# A nanobody against a Methanoregulaceae response regulator receiver protein

The nanobody covers the end of a helix and two neighbouring loops on its target, a response regulator receiver protein from Methanoregulaceae. All structures and binding effects here are computed, so experiments might tell a different story.

Target sequence: MRPPLKIFYMEDDSQLADLLDCRLKKLGYDVCGHADNAGAAVDGIRTSEPDIALLDIELQGRNEGIAVGDYLLNNTDIPFVYMTGHDESEILEQARRTVPDGFLLKPFDERQLRVAVEMAMRKD

Starting nanobody: EVQLVESGGGLVQTGDSLRLSCAASGSTSGIDIMAWFRQAPGKQRELVARVSDKGRKKYADFAKVRFTISRDTAKQTVYLQMSSLRPEDTAVYYCAVRRRGTWYWGQGTQVTVSS

The two are predicted to dock like this:
């Protein structure tokens, strides 16, 4: 078994961020960074070079997570998974155009989180 | 500079197949991503598929079942095999490559799928 997967996450709700951080560490992942806004996320991802990113779609405003997904699509080979609390079709269609490696509907448990990460890391 | 030469577009019928190809020439060392994008009239340009120099492939949802991207590293050529074409696939298809952080784009080739 080699080093654990390095995960970066973006979440602006501090209670949800603490919970997510704890769950990722309990699952054996290496949380290499996190941010609560798109600009900090891009900078943090560049610096920490994660294996996978978890992006909350809806930050402070609307769709800021999608901008980070677009950055990852165009500038990296890093898999990413969106986290979302709503099933709004227009927002999800915008997110889909960034070709994410999965979606997690909030609230989610440890099993759903692990499966999403494992599926996003699959090569085809 | 990288030059991209695209081929394989055209007019086809619903259900047909097409193979697009794009050869990169010039300063091709350091190409880490080769990709196909498309843009239909009045729509935003969208990724169809991409493949990295490590072989990792990524497909838009509409392309996952019907399209296959492949890369010939010896020829620095990227292919898009499109099957079961539908009128909704009508668009200009653009070859793109990323070399050392910079994207280079082809002129685009028209694919038109008639009913």
């Amino acid at each position: 078994m080699r080093p654990p997967l390095k995960i970066f996450y973006m979440e602006d709700d501090s209670q949800l961020a603490d919970l997510l951080d704890c769950r990722l560490k309990k699952l054996g992942y290496d949380v290499c960074g996190h941010a609560d806004n798109a600009g900090a996320a891009v900078d943090g991802i560049r610096t920490s070079e994660p294996d996978i990113a978890l992006l909350d779609i809806e930050l402070q405003g609307r769709n800021e997570g999608i901008a980070v997904g677009d950055y990852l699509l165009n500038n990296t080979d890093i898999p990413f998974v969106y986290m979302t609390g709503h099933d709004e079709s227009e927002i999800l269609e915008q997110a889909r155009r960034t070709v994410p490696d999965g979606f997690l509907l909030k609230p989610f448990d440890e099993r759903q989180l692990r499966v999403a990460v494992e599926m996003a890391m699959r090569k085809d | 500079e990288v030059q991209l030469v695209e081929s394989g577009g055209g007019l086809v019928q619903t259900g047909d197949s097409l193979r697009l190809s794009c050869a990169a020439s010039g300063s091709t060392s350091g190409i880490d991503i080769m990709a196909w994008f498309r843009q239909a009239p009045g729509k935003q340009r969208e990724l169809v598929a991409r493949v990295s120099d490590k072989g990792r492939k990524k497909y838009a949802d509409f392309a996952k079942v019907r399209f296959t991207i492949s890369r010939d590293t010896a020829k620095q050529t990227v292919y898009l095999q499109m099957s079961s074409l539908r009128p909704e696939d009508t668009a200009v298809y653009y070859c793109a490559v990323r070399r050392r952080g910079t994207w280079y784009w082809g002129q685009g080739t028209q694919v038109t799928v008639s009913s």

Numbering is sequential along each chain, not by an antibody scheme. Initially, CDR2 faces target Asp77, Val99 and Asp101, while CDR3 meets target Asn74 and Asn75. Each mutant is built from and compared with the parent sequence, the best design so far.

## R50T and Y59W

Binder Arg50 forms a salt bridge with target Asp77 and hydrogen bonds to the backbone of target Leu73 and Thr76. Binder Tyr59 grazes target Val99. The model says R50T with Y59W weakens the interface. No reliable binding pose emerges, possibly because the arginine's bonds are lost, though either substitution could be responsible.

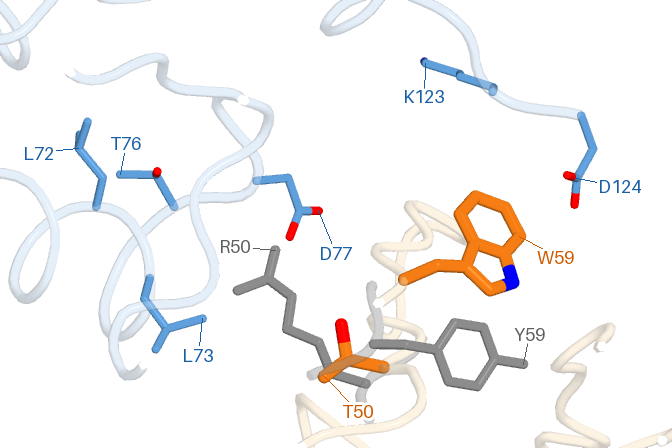
R50T and Y59W near target Leu73, Thr76 and Asp77, with old side chains gray, new ones orange and target residues blue. Each close-up shows one of several predicted models, with close polar atoms joined by dashes; the description keeps to bonds found in a majority of the models.

## G101E

Binder Gly101, in CDR3, has no steady contact with the target. Once G101E is introduced, the nanobody is predicted to bind more tightly. The glutamate just reaches target Arg46, suggesting a gain from charge attraction. G101E is carried forward.

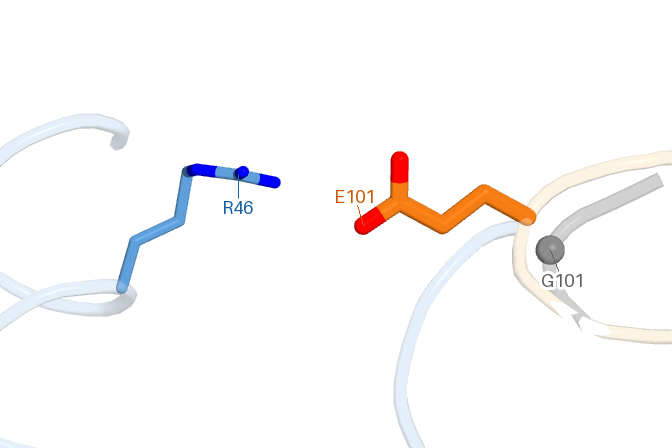
G101E beside target Arg46.

## S29F and R56V

Binder Ser29 makes no lasting contact, while Arg56 lies against target Asp77 and Pro79 and forms salt bridges with target Asp77 and Asp101. For this binder, S29F with R56V is predicted to help binding, and both are kept.

Phe29 also lacks a steady partner, and Val56 rests on target Asp77. Elsewhere, binder Glu46 gains a salt bridge with target Arg97, and binder Arg98 shifts its hydrogen bond from the backbone of target Asn75 to its side chain. These adjustments may offset the lost salt bridges, but neither substitution can be credited alone.

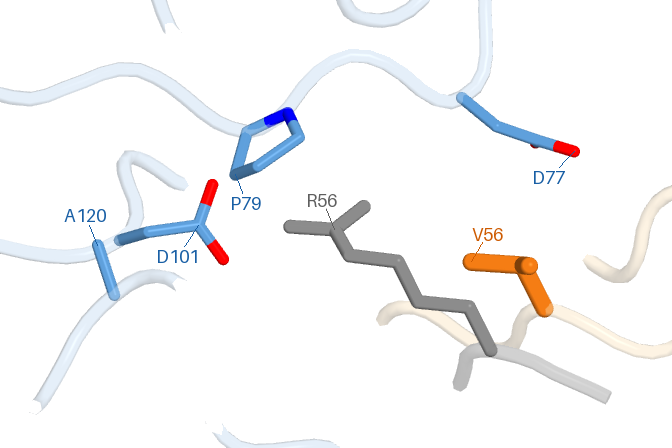
R56V near target Asp77, Pro79 and Asp101.

## R50T and K54G

Binder Arg50 now leans on target Leu73 and pairs with target Asp77, which binder Lys54 only brushes. Introduced together, R50T and K54G are a large predicted setback for binding. The mutant cannot be placed with confidence. Losing two positive charges near an aspartate is a plausible cause.

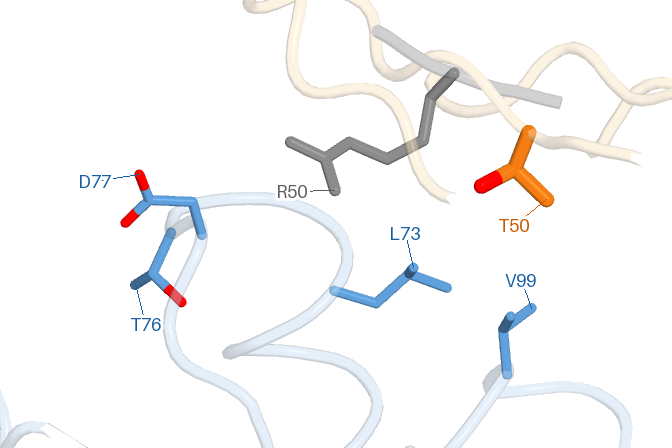
R50T near target Leu73, Thr76, Asp77 and Val99.

## Y59L

Binder Tyr59 has only marginal contact with target Val99. The Y59L mutant's affinity is estimated to be far below that of the parent sequence. No dependable pose is found, which so slight a contact does not explain. The aromatic ring may support the shape of CDR2.

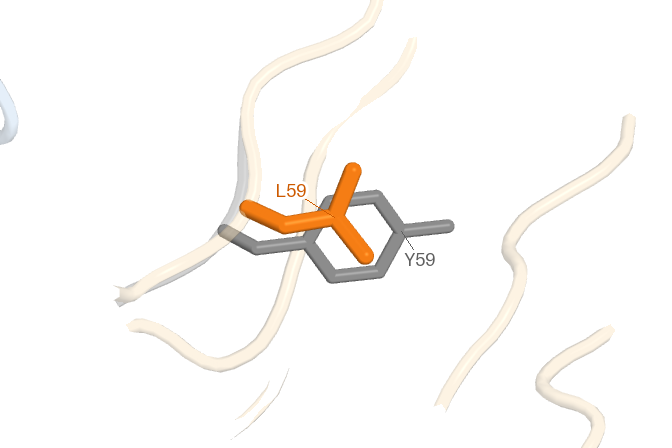
Y59L, with no target residue close enough to draw.

## S52P

Binder Ser52 hydrogen bonds to target Asp77. S52P, when placed in the parent sequence, shifts predicted binding very unfavorably. The model settles on no clear pose. Proline lacks the hydroxyl and restricts the backbone, and either change could disturb CDR2's hold on the aspartate.

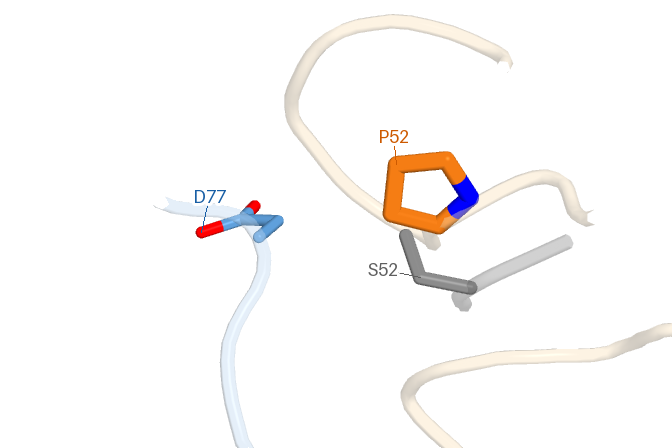
S52P beside target Asp77.

## E101G

In the current parent sequence, binder Glu101 forms a salt bridge with target Arg46. The model says reverting it with E101G greatly weakens the interface, leaving the pose uncertain. The starting nanobody managed with glycine, so this bridge may matter more now that those of binder Arg56 are gone.

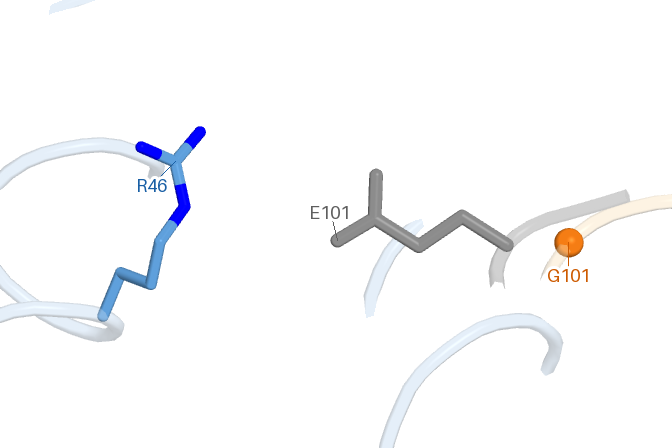
E101G beside target Arg46.

## S52N

S52N replaces the binder hydroxyl that bonds to target Asp77. Once it is introduced, the nanobody is expected to become a much weaker binder. No trustworthy pose results. Asparagine can also donate hydrogen bonds, so the position probably depends on serine's small size and geometry.

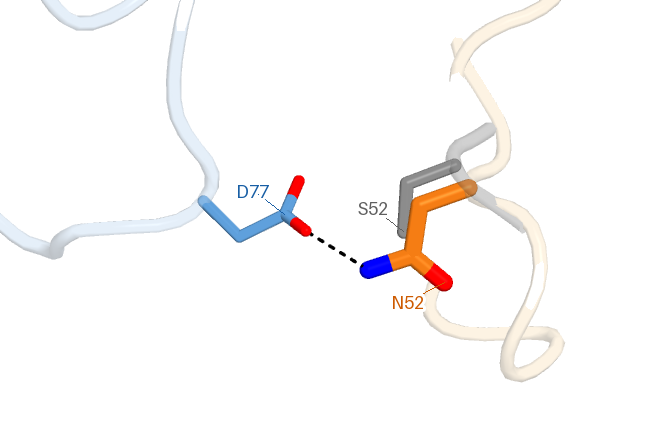
S52N beside target Asp77.

## K58L and Y59E

Binder Lys58 lies against target Val99, hydrogen bonds to its backbone and forms a salt bridge with target Asp101. Binder Tyr59 skims the same valine. For this binder, K58L with Y59E is predicted to hinder binding severely. The pose is unresolved. Leucine cannot make lysine's polar bonds, and glutamate replaces a ring with negative charge near an acidic patch, so both may contribute.

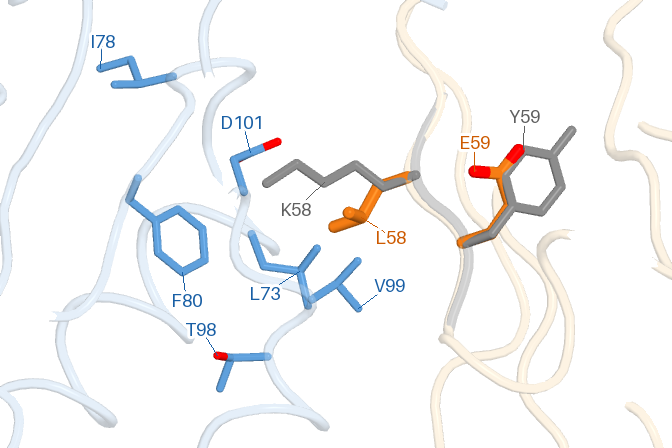
K58L and Y59E, laid onto the parent's pose, near target Leu73, Val99 and Asp101.

## I33T and W103Q

Binder Ile33 sits against target Asn75, and binder Trp103 against target Asn74. Introduced into this binder, I33T and W103Q are a major setback for modelled binding. No convincing pose remains. Both replacements are smaller and more polar, which probably leaves the asparagines less well covered.

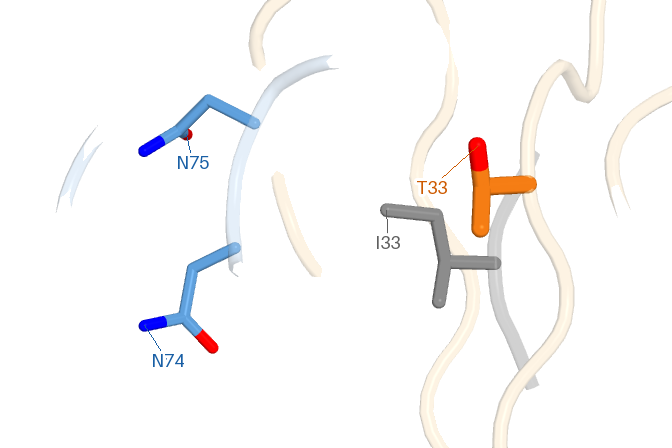
I33T near target Asn74 and Asn75.

## K54L and K58Y

Binder Lys54 lightly touches target Asp77, while binder Lys58 bonds to the target's Val99 backbone and Asp101. With K54L and K58Y, affinity is estimated to be much lower than that of the parent sequence. The model cannot position the mutant reliably. Lys58 has more contacts to lose and is the likelier cause, although it is not tested alone.

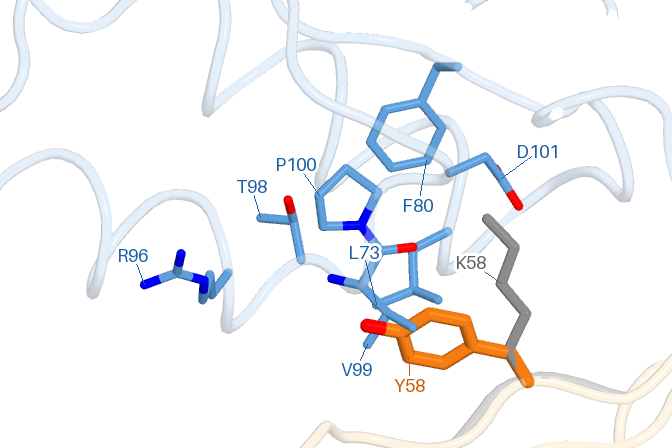
K58Y, laid onto the parent's pose, near target Leu73, Val99 and Asp101.

## S52N and V56R

Binder Ser52 and Val56 both meet target Asp77, through a hydrogen bond and packing respectively. S52N and V56R, when placed in the parent sequence, shift computed binding sharply for the worse. The pose is again undetermined. S52N alone does similar damage, so restoring Arg56 evidently fails to rescue it.

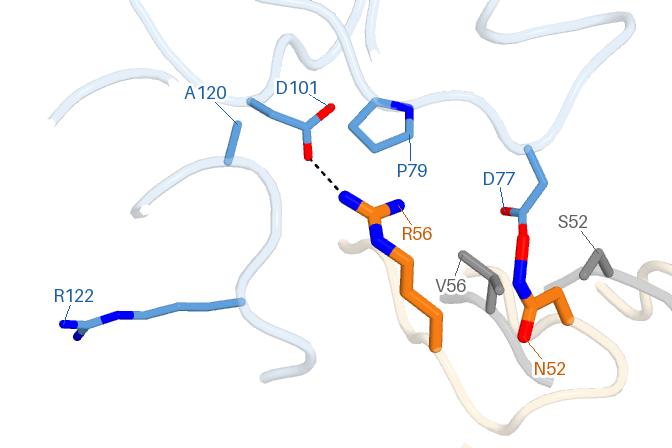
S52N and V56R near target Asp77, Pro79 and Asp101.

## I33T

Here binder Ile33, which contacts target Asn75, changes while Trp103 stays. The model says I33T alone greatly weakens the interface. It yields no reliable pose, suggesting that isoleucine's nonpolar bulk is needed against the target or to support the binder's loops.

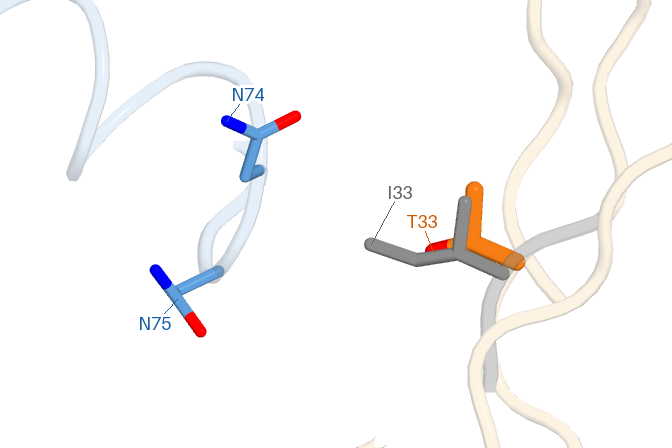
I33T beside target Asn74 and Asn75.

## R50S and V56A

Binder Arg50 touches target Leu73 and pairs with target Asp77, against which binder Val56 rests. Once R50S and V56A are introduced, the nanobody is predicted to bind more weakly. It adopts a different pose, with Ser50 grazing target Leu73 and Ala56 against target Asn75 and Thr76. The shorter side chains probably no longer hold CDR2 in place around the aspartate.

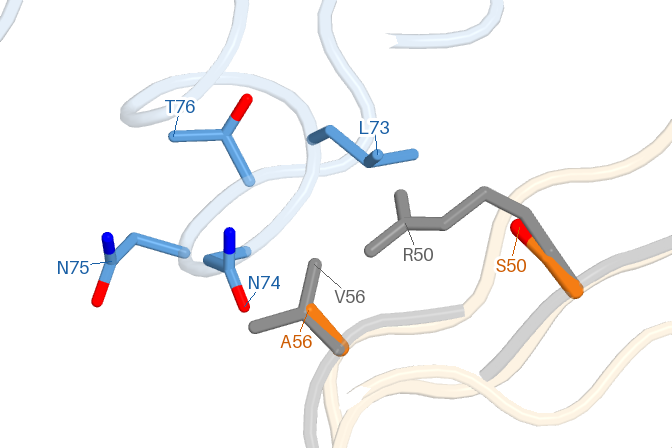
R50S and V56A near target Leu73, Asn75 and Thr76, with the parent laid onto the mutant's pose.

## D32P and Y59F

Binder Asp32 has no steady target partner, and Tyr59 only just reaches target Val99. For this binder, D32P with Y59F is predicted to help binding greatly, and both are carried forward.

Pro32 likewise has no steady partner, and Phe59 keeps the glancing contact. Elsewhere, binder Ile33 and Arg98 gain packing against target Asn74, and binder Glu101 gains a hydrogen bond to target Tyr71. Binder Glu46 loses its salt bridge, and binder Arg98 its packing against target Asn75. Proline may stiffen CDR1 while phenylalanine preserves the ring, but their contributions cannot be separated.

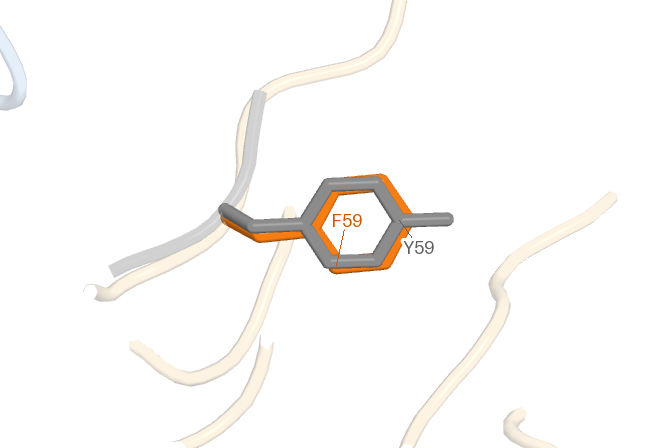
Y59F, with no target residue close enough to draw.

## V56H and E101D

Binder Val56 lies against target Asp77, and binder Glu101 engages target Arg46, Tyr71 and Asn75. Introduced into this binder, V56H and E101D are a predicted setback. His56 keeps the packing and adds a hydrogen bond to target Asp77, but the binder's new Asp101 retains only the salt bridge to target Arg46. Aspartate's shorter reach is the likely cost, though histidine may share the blame.

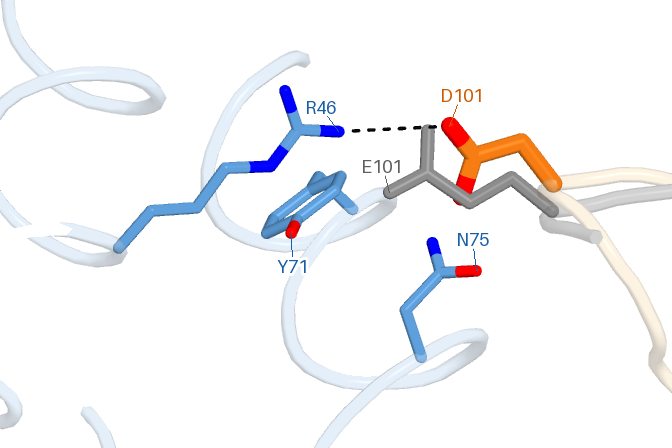
E101D near target Arg46, Tyr71 and Asn75.

## E101I

Binder Glu101 pairs with target Arg46, hydrogen bonds to target Tyr71 and rests on target Asn75. The E101I mutant's affinity is estimated to be far lower than that of the parent sequence. No clear pose emerges, probably because isoleucine can make neither polar bond.

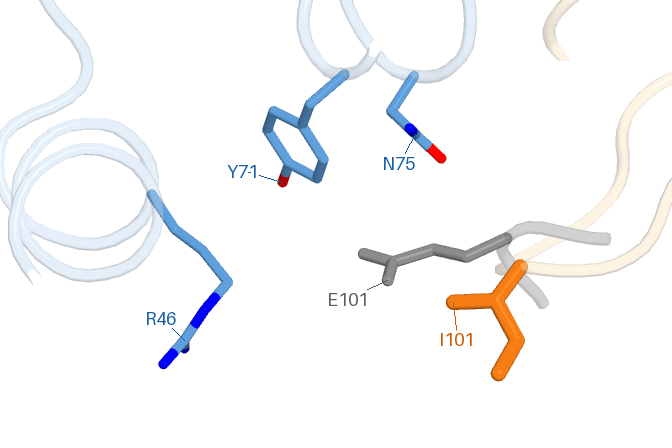
E101I near target Arg46, Tyr71 and Asn75.

## The design with S29F, D32P, R56V, Y59F and G101E

The best design overall carries these five substitutions. Its interface is modelled with confidence, and it is predicted to bind far better than the starting nanobody.

Final sequence: EVQLVESGGGLVQTGDSLRLSCAASGSTFGIPIMAWFRQAPGKQRELVARVSDKGVKKFADFAKVRFTISRDTAKQTVYLQMSSLRPEDTAVYYCAVRRRETWYWGQGTQVTVSS

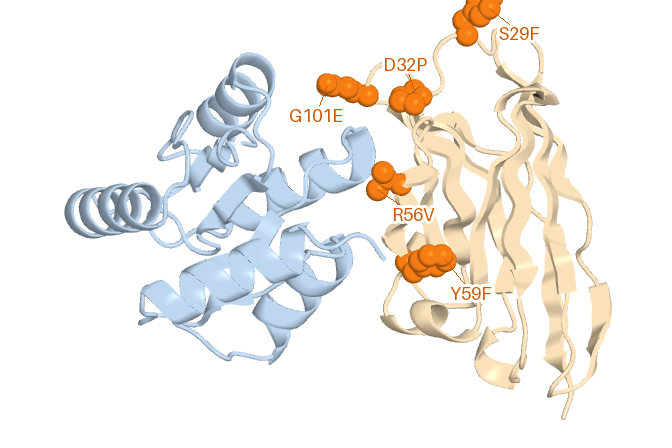
The final complex, with the target pale blue, the binder pale orange and side chains that differ from the start as orange spheres.

## What this target wants from a binder

The predictions favor three polar anchors. Binder Arg50 and Ser52 hold target Asp77 with a long positive side chain and a small hydroxyl. Binder Lys58 supplies positive charge to target Asp101 and a hydrogen bond to the target Val99 backbone. Binder Glu101 provides an acid long enough to reach both Arg46 and Tyr71 on the target.

Around these, binder Ile33, Arg98 and Trp103 cover target Asn74 and Asn75 with bulky side chains, binder Leu47 meets target Leu73, and valine suffices at binder position 56. The predictions also favor Phe59 together with Pro32, although neither makes much direct contact.

Single substitutions argue against threonine at binder position 33, proline or asparagine at 52, leucine at 59, and glycine or isoleucine at 101. Replacing binder Arg50, Lys58 or Trp103 also looks risky, but that evidence comes only from paired substitutions.